# Mutating a nanobody against a winged helix-turn-helix regulator

The target is a winged helix-turn-helix transcriptional regulator from a Chloroflexota bacterium.

Target sequence: MPKHSDSGGHHHLRSRDLQLPNDQELLNVIRIFQALSDLTRAKVIFALTQGERSVNEIAAIVGASPSSVSHHLRRLRDAGLVEYHRHGNQIFYSIEDVHIAAILEEAQHHTEHTQFSAVHRAKRK

Starting nanobody, numbered sequentially along the chain: QVQLAESGGGLVQAGGSLRLSCAASGRTESLFYMGWFRQAPGKERDFVAGIFLFSGSTYYADSVKGRFTITRDNYKNTLYLQMDSLKPEDTAVYYCKGRAFNSSGKSIESVWGQGTLVTVSS

Co-folded model of the target and the binder:
């Protein structure tokens, strides 16, 4: 609350036009992207967008061994991207927050329908 | 949970314009994507234009860029497709698609409207 002579001199709040997120916020975002920077882990996330699944169901969908999928699920869980619950003898995994899957879906859409896709297709040819 | 209903299709001469509408009802707050697809007889259903609701980002198939414009009215939960400079090749049934979170927030579902026919004559 200014302002006793501010006709030109209240500098106390003017400079809030630009702020970067703090380092910890950005590191948290980076950890999410690092966890998703693997072909199998990305496939696991997309498989779980249809609902919770056991390790064997995920393995069948993504075309990998159950042991490989279990390893990737641990990496995803440690990053806070998937969760599990036990139902009898079986463990079922689900996305912890589907907003992450929506971000991946937009990224996929972007690469299919924009300048990014055209540049990458040209480089392959 | 989410229902989509298209309207605005019809017969128009080449070079003309049409505006399609897609009204969303039900749990519309769960939508994060809405888009338009089209299918000519004997062809696959093709992407036309889409919008991601959280970012506001819009995307267009190359064949419609500069001629079609996608917009949305949040208060009415309605998606629009303004189609200008129409060509006979744009003739198709146009479908509205939505992607929505289920009520638990643990899965994503696709929802389709019933379609509206657009015929562009030479």
């Amino acid at each position: 609350m200014p302002k006793h002579s501010d006709s030109g001199g209240h500098h106390h709040l003017r400079s809030r036009d630009l702020q970067l997120p703090n380092d910890q916020e950005l590191l948290n975002v980076i950890r999410i992207f690092q966890a998703l920077s693997d072909l199998t882990r990305a496939k696991v996330i997309f498989a779980l967008t249809q609902g919770e699944r056991s390790v064997n169901e995920i393995a069948a969908i993504v075309g990998a061994s159950p042991s490989s999928v279990s390893h990737h699920l641990r990496r995803l869980r440690d990053a806070g991207l998937v969760e599990y619950h036990r139902h009898g003898n079986q463990i079922f995994y689900s996305i912890e927050d589907v907003h992450i899957a929506a971000i991946l879906e937009e990224a996929q859409h972007h690469t299919e329908h924009t300048q990014f896709s055209a540049v990458h297709r040209a480089k392959r040819k | 949970q989410v229902q989509l209903a298209e309207s605005g299709g019809g017969l128009v001469q080449a070079g003309g314009s049409l505006r399609l509408s897609c009204a969303a009802s039900g749990r519309t707050e769960s939508l994060f994507y809405m888009g338009w697809f089209r299918q000519a007889p004997g062809k696959e259903r093709d992407f036309v234009a889409g919008i991601f609701l959280f970012s506001g980002s819009t995307y267009y198939a190359d064949s419609v860029k500069g001629r079609f414009t996608i917009t949305r009215d949040n208060y009415k939960n309605t998606l629009y497709l303004q189609m200008d400079s129409l060509k006979p090749e744009d003739t198709a049934v146009y479908y509205c698609k939505g992607r929505a979170f289920n009520s638990s927030g643990k899965s994503i579902e696709s929802v389709w409207g019933q379609g509206t026919l657009v015929t562009v004559s030479s």

All structures and binding outcomes here are predictions from modelling, not measurements.

## 1. S30G+I108V

Predicted affinity for S30G+I108V is badly compromised. Binder S30 in CDR1 has no lasting target contact, while I108 in CDR3 rests against target T49 and forms a backbone-to-backbone hydrogen bond with it. The mutant has no reliable pose. Glycine may loosen CDR1, but this pair cannot separate the two effects.

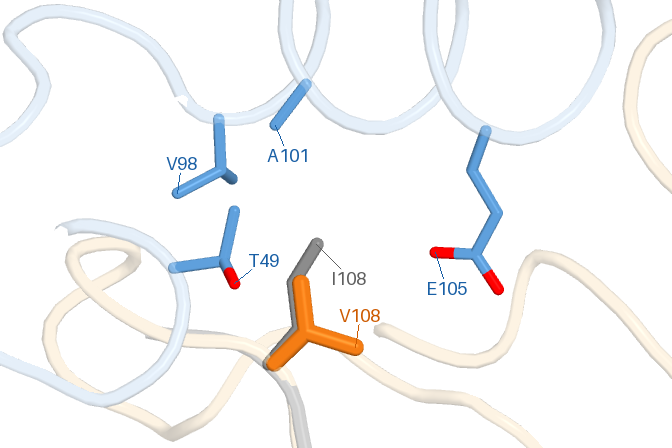
I108V overlaid on the earlier pose, with the old side chain gray, the new one orange, and target T49, V98, A101 and E105 blue. Dashes in these pictures mark polar contacts in a single prediction; the description keeps to bonds found in a majority of the models.

## 2. F32K+K106R

F32K+K106R is computed to bind much more weakly. Binder F32 in CDR1 lies against target A102 and E105, and CDR3's K106 makes a salt bridge with target E83. No convincing complex emerges afterward. Arginine keeps the charge, so losing the aromatic ring is the likelier culprit.

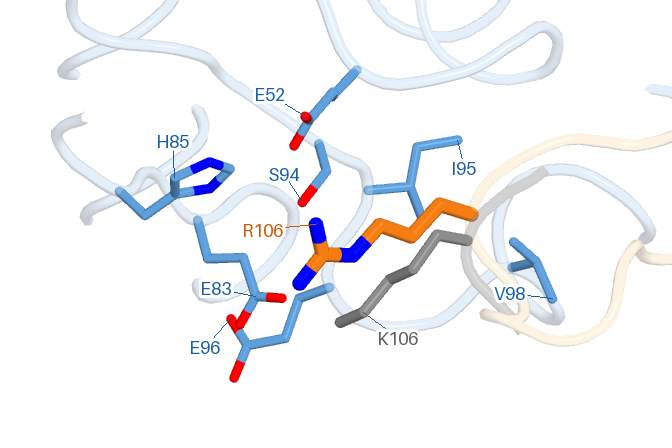
K106R overlaid on the earlier pose, near target E83, H85 and S94.

## 3. S55R+Y59L

The predicted effect of S55R+Y59L on binding is strongly negative. Both original CDR2 residues hydrogen-bond to target E106, and Y59 also leans on target H109, H110 and T114. The mutant's placement is uncertain, plausibly because it lacks the hydroxyls that suit this carboxylate.

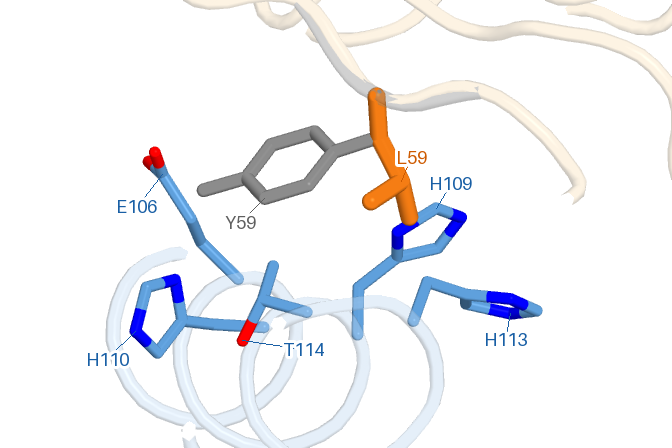
Y59L overlaid on the earlier pose, near target E106, H109, H110 and T114.

## 4. S107R

With S107R, predicted binding stays about level. Serine at this CDR3 position only grazes target T49, Q50, G51 and V98, whereas arginine settles against Q50 and G51. The added contact brings no clear benefit, and the starting nanobody remains the working design.

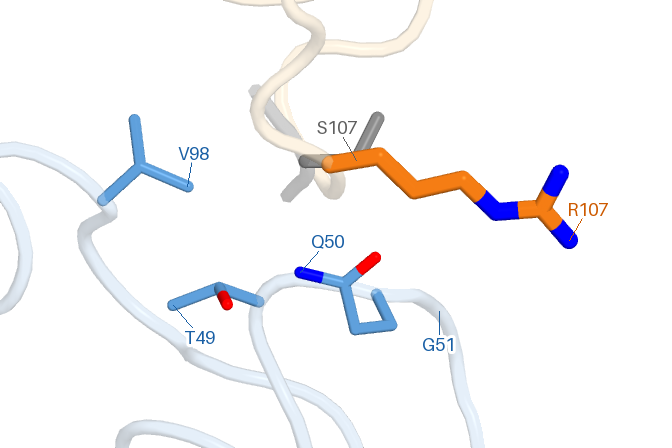
S107R beside target T49, Q50, G51 and V98.

## 5. S57R

Expected affinity for S57R is severely reduced. Binder S57 in CDR2 hydrogen-bonds to target E106, and the mutant cannot be placed reliably. Arginine beside glutamate looks attractive on paper, but this site probably needs a short donor and cannot fit a long side chain.

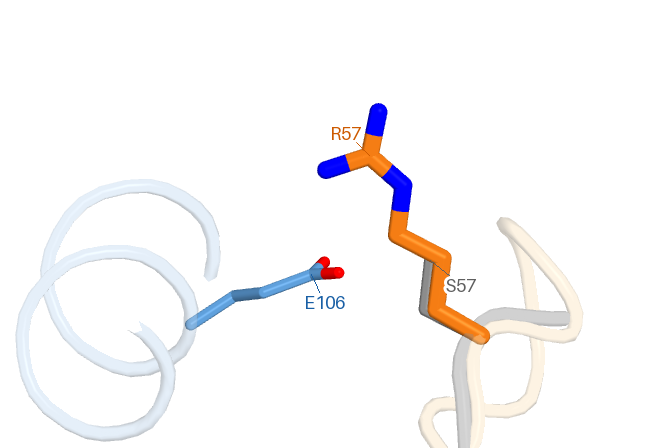
S57R overlaid on the earlier pose, beside target E106.

## 6. F52S+S55T

For F52S+S55T, the computed result is weaker binding. In CDR2, F52 covers target E105, E106 and H109, while S55 hydrogen-bonds to that same E106. The new contacts are uncertain. Serine gives up a broad packing surface, and threonine keeps a hydroxyl but adds a branch, so either could contribute.

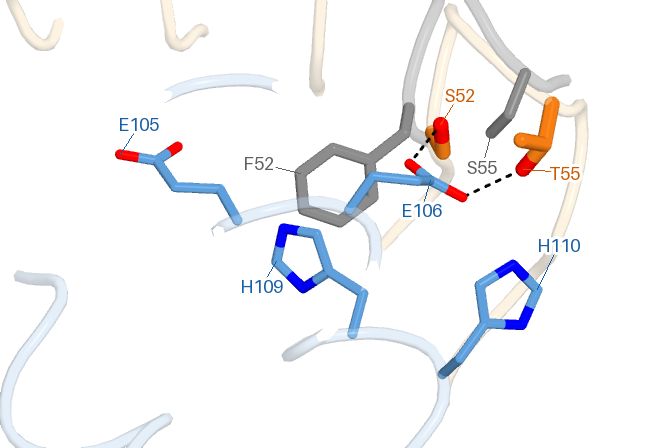
F52S+S55T near target E105, E106, H109 and H110.

## 7. F52I

F52I has a strongly negative effect on modelled binding. Without the ring against target E105, E106 and H109, no dependable pose remains. Isoleucine is still hydrophobic, which suggests that a flat aromatic face matters here. The contacts do not explain why it fares worse than F52S+S55T.

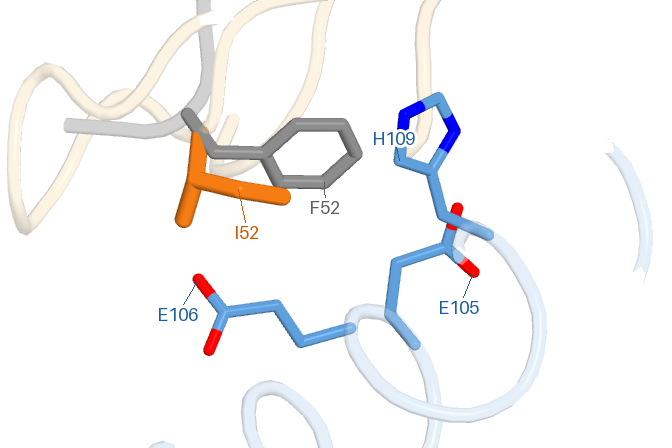
F52I beside target E105, E106 and H109.

## 8. Y59R+F101W

Given Y59R+F101W, predicted binding drops sharply. Binder Y59 links target E106 with the H109 region, and F101 in CDR3 sits on target V98, H99 and A102. The mutant has no trustworthy arrangement. Arginine may replace tyrosine's ring poorly, or tryptophan may be too bulky.

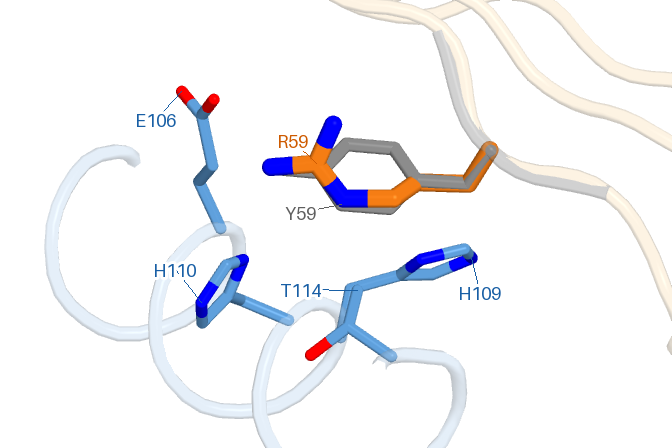
Y59R overlaid on the earlier pose, near target E106, H109, H110 and T114.

## 9. F54S

Modelled affinity for F54S is compromised. Binder F54 in CDR2 rests on target H99, and the mutant's binding geometry is unresolved. Serine is presumably too small to replace that packing against histidine.

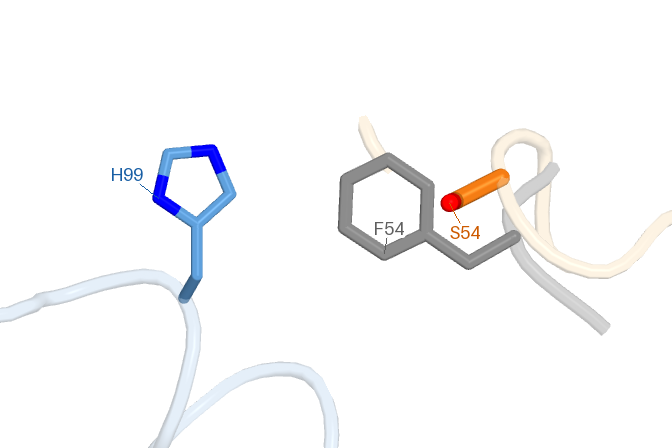
F54S beside target H99.

## 10. Y33L+Y59H

Much weaker binding is computed for Y33L+Y59H. Binder Y33 in CDR1 only brushes target H109, whereas Y59 packs against it and hydrogen-bonds to target E106. The new contacts cannot be assigned. Histidine may fall short of the tyrosine hydroxyl's reach, though Y33L could also matter.

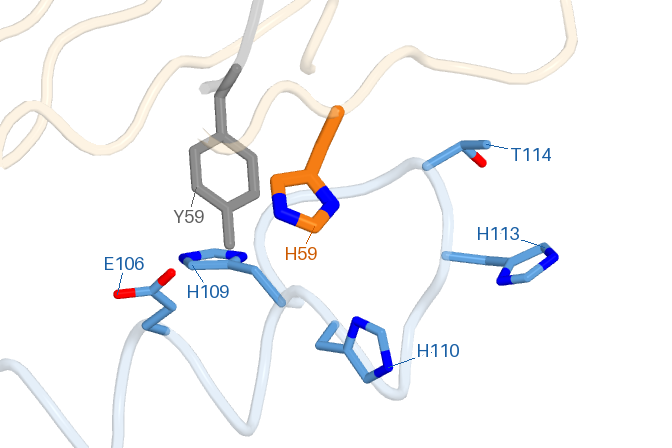
Y59H near target E106, H109, H110 and H113.

## 11. S103Y+I108V

The predicted effect of S103Y+I108V is positive, and this CDR3 mutant becomes the working design. Valine keeps isoleucine's packing and backbone hydrogen bond with target T49, a bond that needs no particular side chain. Neither serine nor tyrosine at binder position 103 holds a steady contact, so the contacts leave the gain unexplained. Valine's tolerance here points toward S30G as the problem in mutant 1.

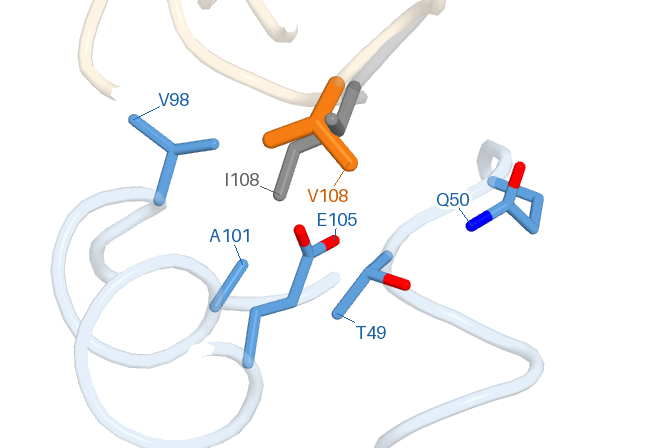
I108V near target T49, Q50, V98 and A101.

## 12. S104R+S107R

With S104R+S107R, predicted binding rises, and both CDR3 mutations are carried forward. Binder position 104 has no stable target contact before or after, and position 107 lies against target Q50 either way.

The pose shifts, however. Binder F32 gains target V98 and A101, and framework F37 reaches target K125. Binder Y59 loses target H110, while binder F101 leaves target H99 and A102. The repacking may help, as may extra positive charge facing an acidic surface. S107R alone is neutral in the starting background, but that does not isolate S104R here.

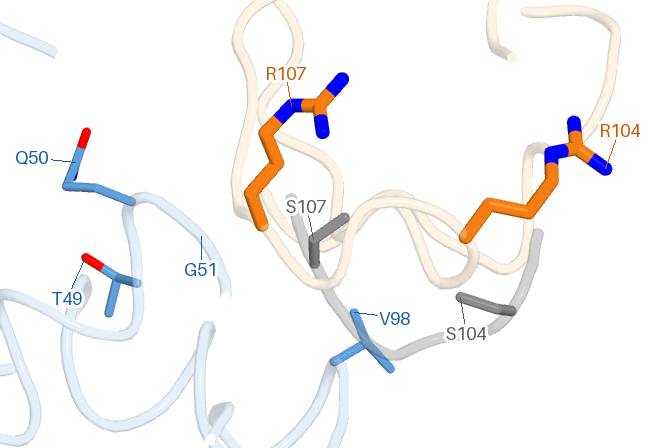
S104R+S107R with target T49, Q50, G51 and V98.

## 13. Y33F

Predicted affinity for Y33F is essentially unaltered, and the working design keeps tyrosine. Binder Y33 now hydrogen-bonds to the backbone of target K125, while phenylalanine makes no persistent contact. As the pose shifts, binder F32 loses target V98 and A101, framework F47 trades target R124 for H109, and packing returns at target H110 and H99. The hydrogen bond seems dispensable, or its loss is offset.

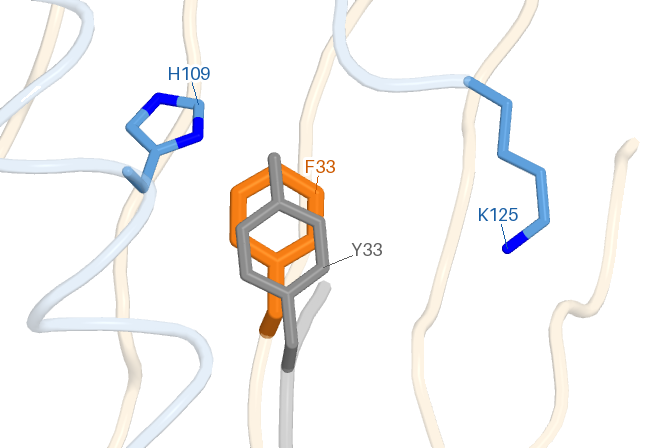
Y33F near target H109 and K125.

## 14. Y59H+R99N

Y59H+R99N is computed to bind far more weakly. Binder H59 still touches target H109 but loses the hydrogen bond to E106. In CDR3, R99's salt bridge to target E105 becomes a hydrogen bond from neutral asparagine. The pose moves, and binder S57 also releases target E106. A poorer hold on these glutamates is a likely explanation.

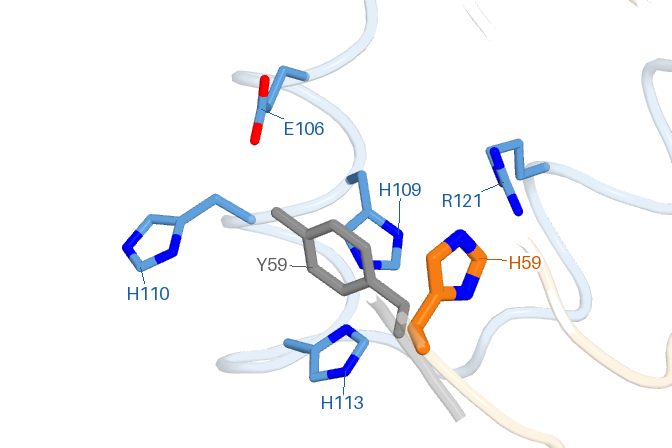
Y59H near target E106, H109, H113 and R121.

## 15. Y33K+R99N

The expected effect of Y33K+R99N on binding is strongly negative. Binder N99 loses steady contact, while K33 exchanges tyrosine's bond to target K125 for a salt bridge with target E105. The pose shifts, adding packing around target H99 but pulling binder F32 off target V98 and A101. Supplying the charge from another position apparently cannot substitute for R99.

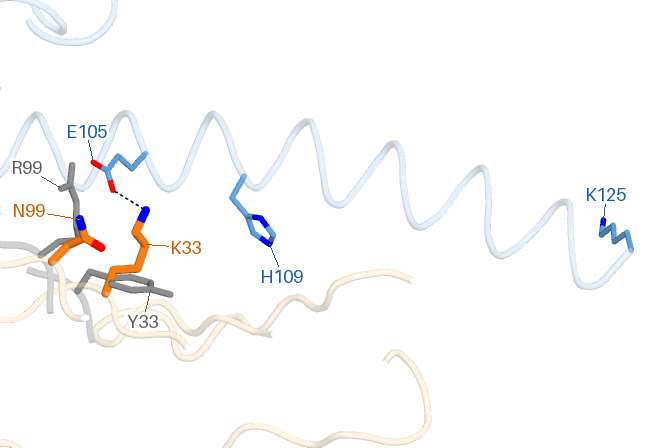
Y33K+R99N near target E105, H109 and K125.

## 16. Y33W+F101I

Given Y33W+F101I, modelled binding falls steeply. Binder W33 loses the bond to target K125. Binder F101 spans target I95, D97 and V98, whereas isoleucine meets V98 and H99. In the shifted pose, binder Y103 gains target H99, but binder F32 loses target V98 and A101. Since Y33F sheds the K125 bond harmlessly, tryptophan's bulk or the missing F101 ring is more suspect.

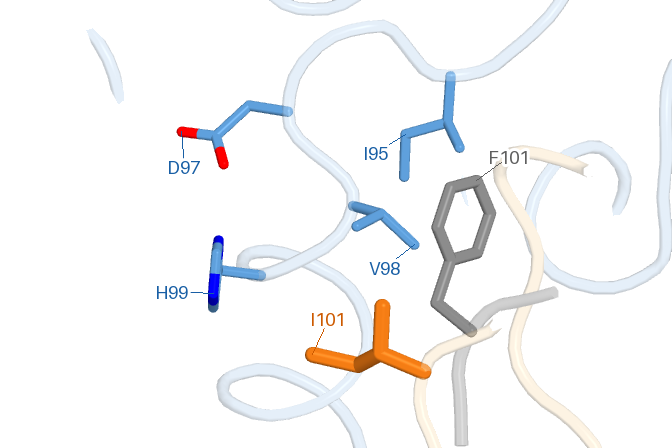
F101I beside target I95, D97, V98 and H99.

## 17. G105L

Predicted affinity for G105L is improved, and it joins the working design. Glycine and leucine at this CDR3 position both just skim target G51 and E52. Elsewhere, binder F47 loses packing with target R124, and binder K106 with target H85. The contacts do not explain the gain, though replacing glycine may restrict the loop to a useful shape.

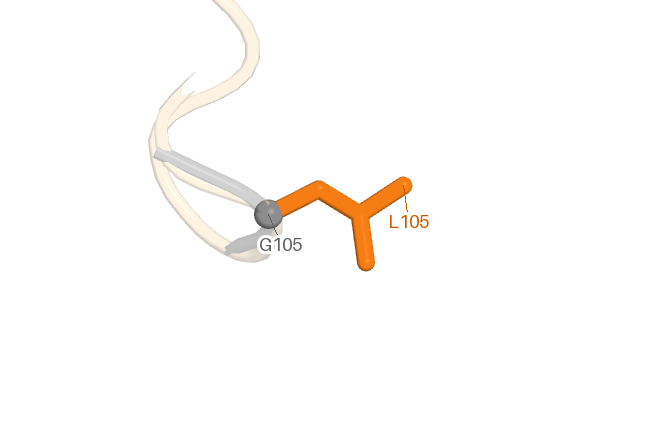
G105L, with no target residue close enough to be drawn.

## What this target wants from a binder

The best design is S103Y+S104R+G105L+S107R+I108V, predicted to bind far better than the start, with a confidently modelled interface.

Final sequence: QVQLAESGGGLVQAGGSLRLSCAASGRTESLFYMGWFRQAPGKERDFVAGIFLFSGSTYYADSVKGRFTITRDNYKNTLYLQMDSLKPEDTAVYYCKGRAFNYRLKRVESVWGQGTLVTVSS

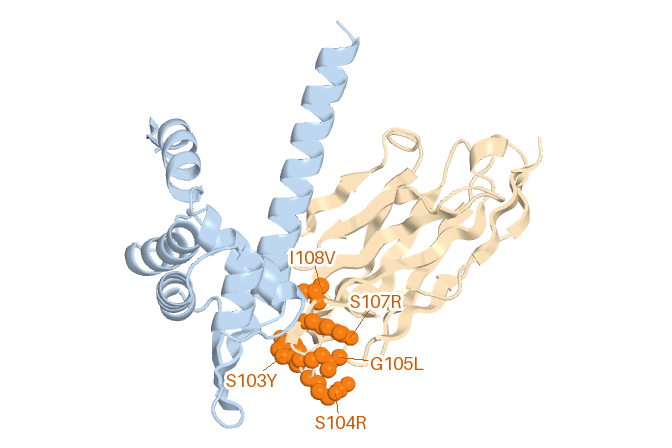
The final complex, with the target pale blue, the binder pale orange and the mutated side chains as orange spheres.

The predictions favor aromatic faces along the target helix running from V98 to H109. Binder F32 covers target V98, A101, A102 and E105, F52 covers target E105, E106 and H109, and F54 covers target V98, H99 and A102. Binder Y59 rests on target H109, and F101 on target I95, D97 and V98. In the final model, binder Y103 also packs against target D97 and V98 and hydrogen-bonds to the latter's backbone.

For the target's glutamates, they favor small hydroxyls at binder S55 and S57 facing target E106, and positive charges at binder R99 and K106 facing target E105 and E83, respectively. Binder V108 supplies a backbone hydrogen bond to target T49, with R107 against target Q50.

The predictions disfavor stripping the rings from binder F52 or F54, putting arginine at 57, and every tested combination that replaces F32, Y59, R99 or F101. They favor keeping that core and tuning CDR3 between positions 103 and 108, where all the retained mutations lie.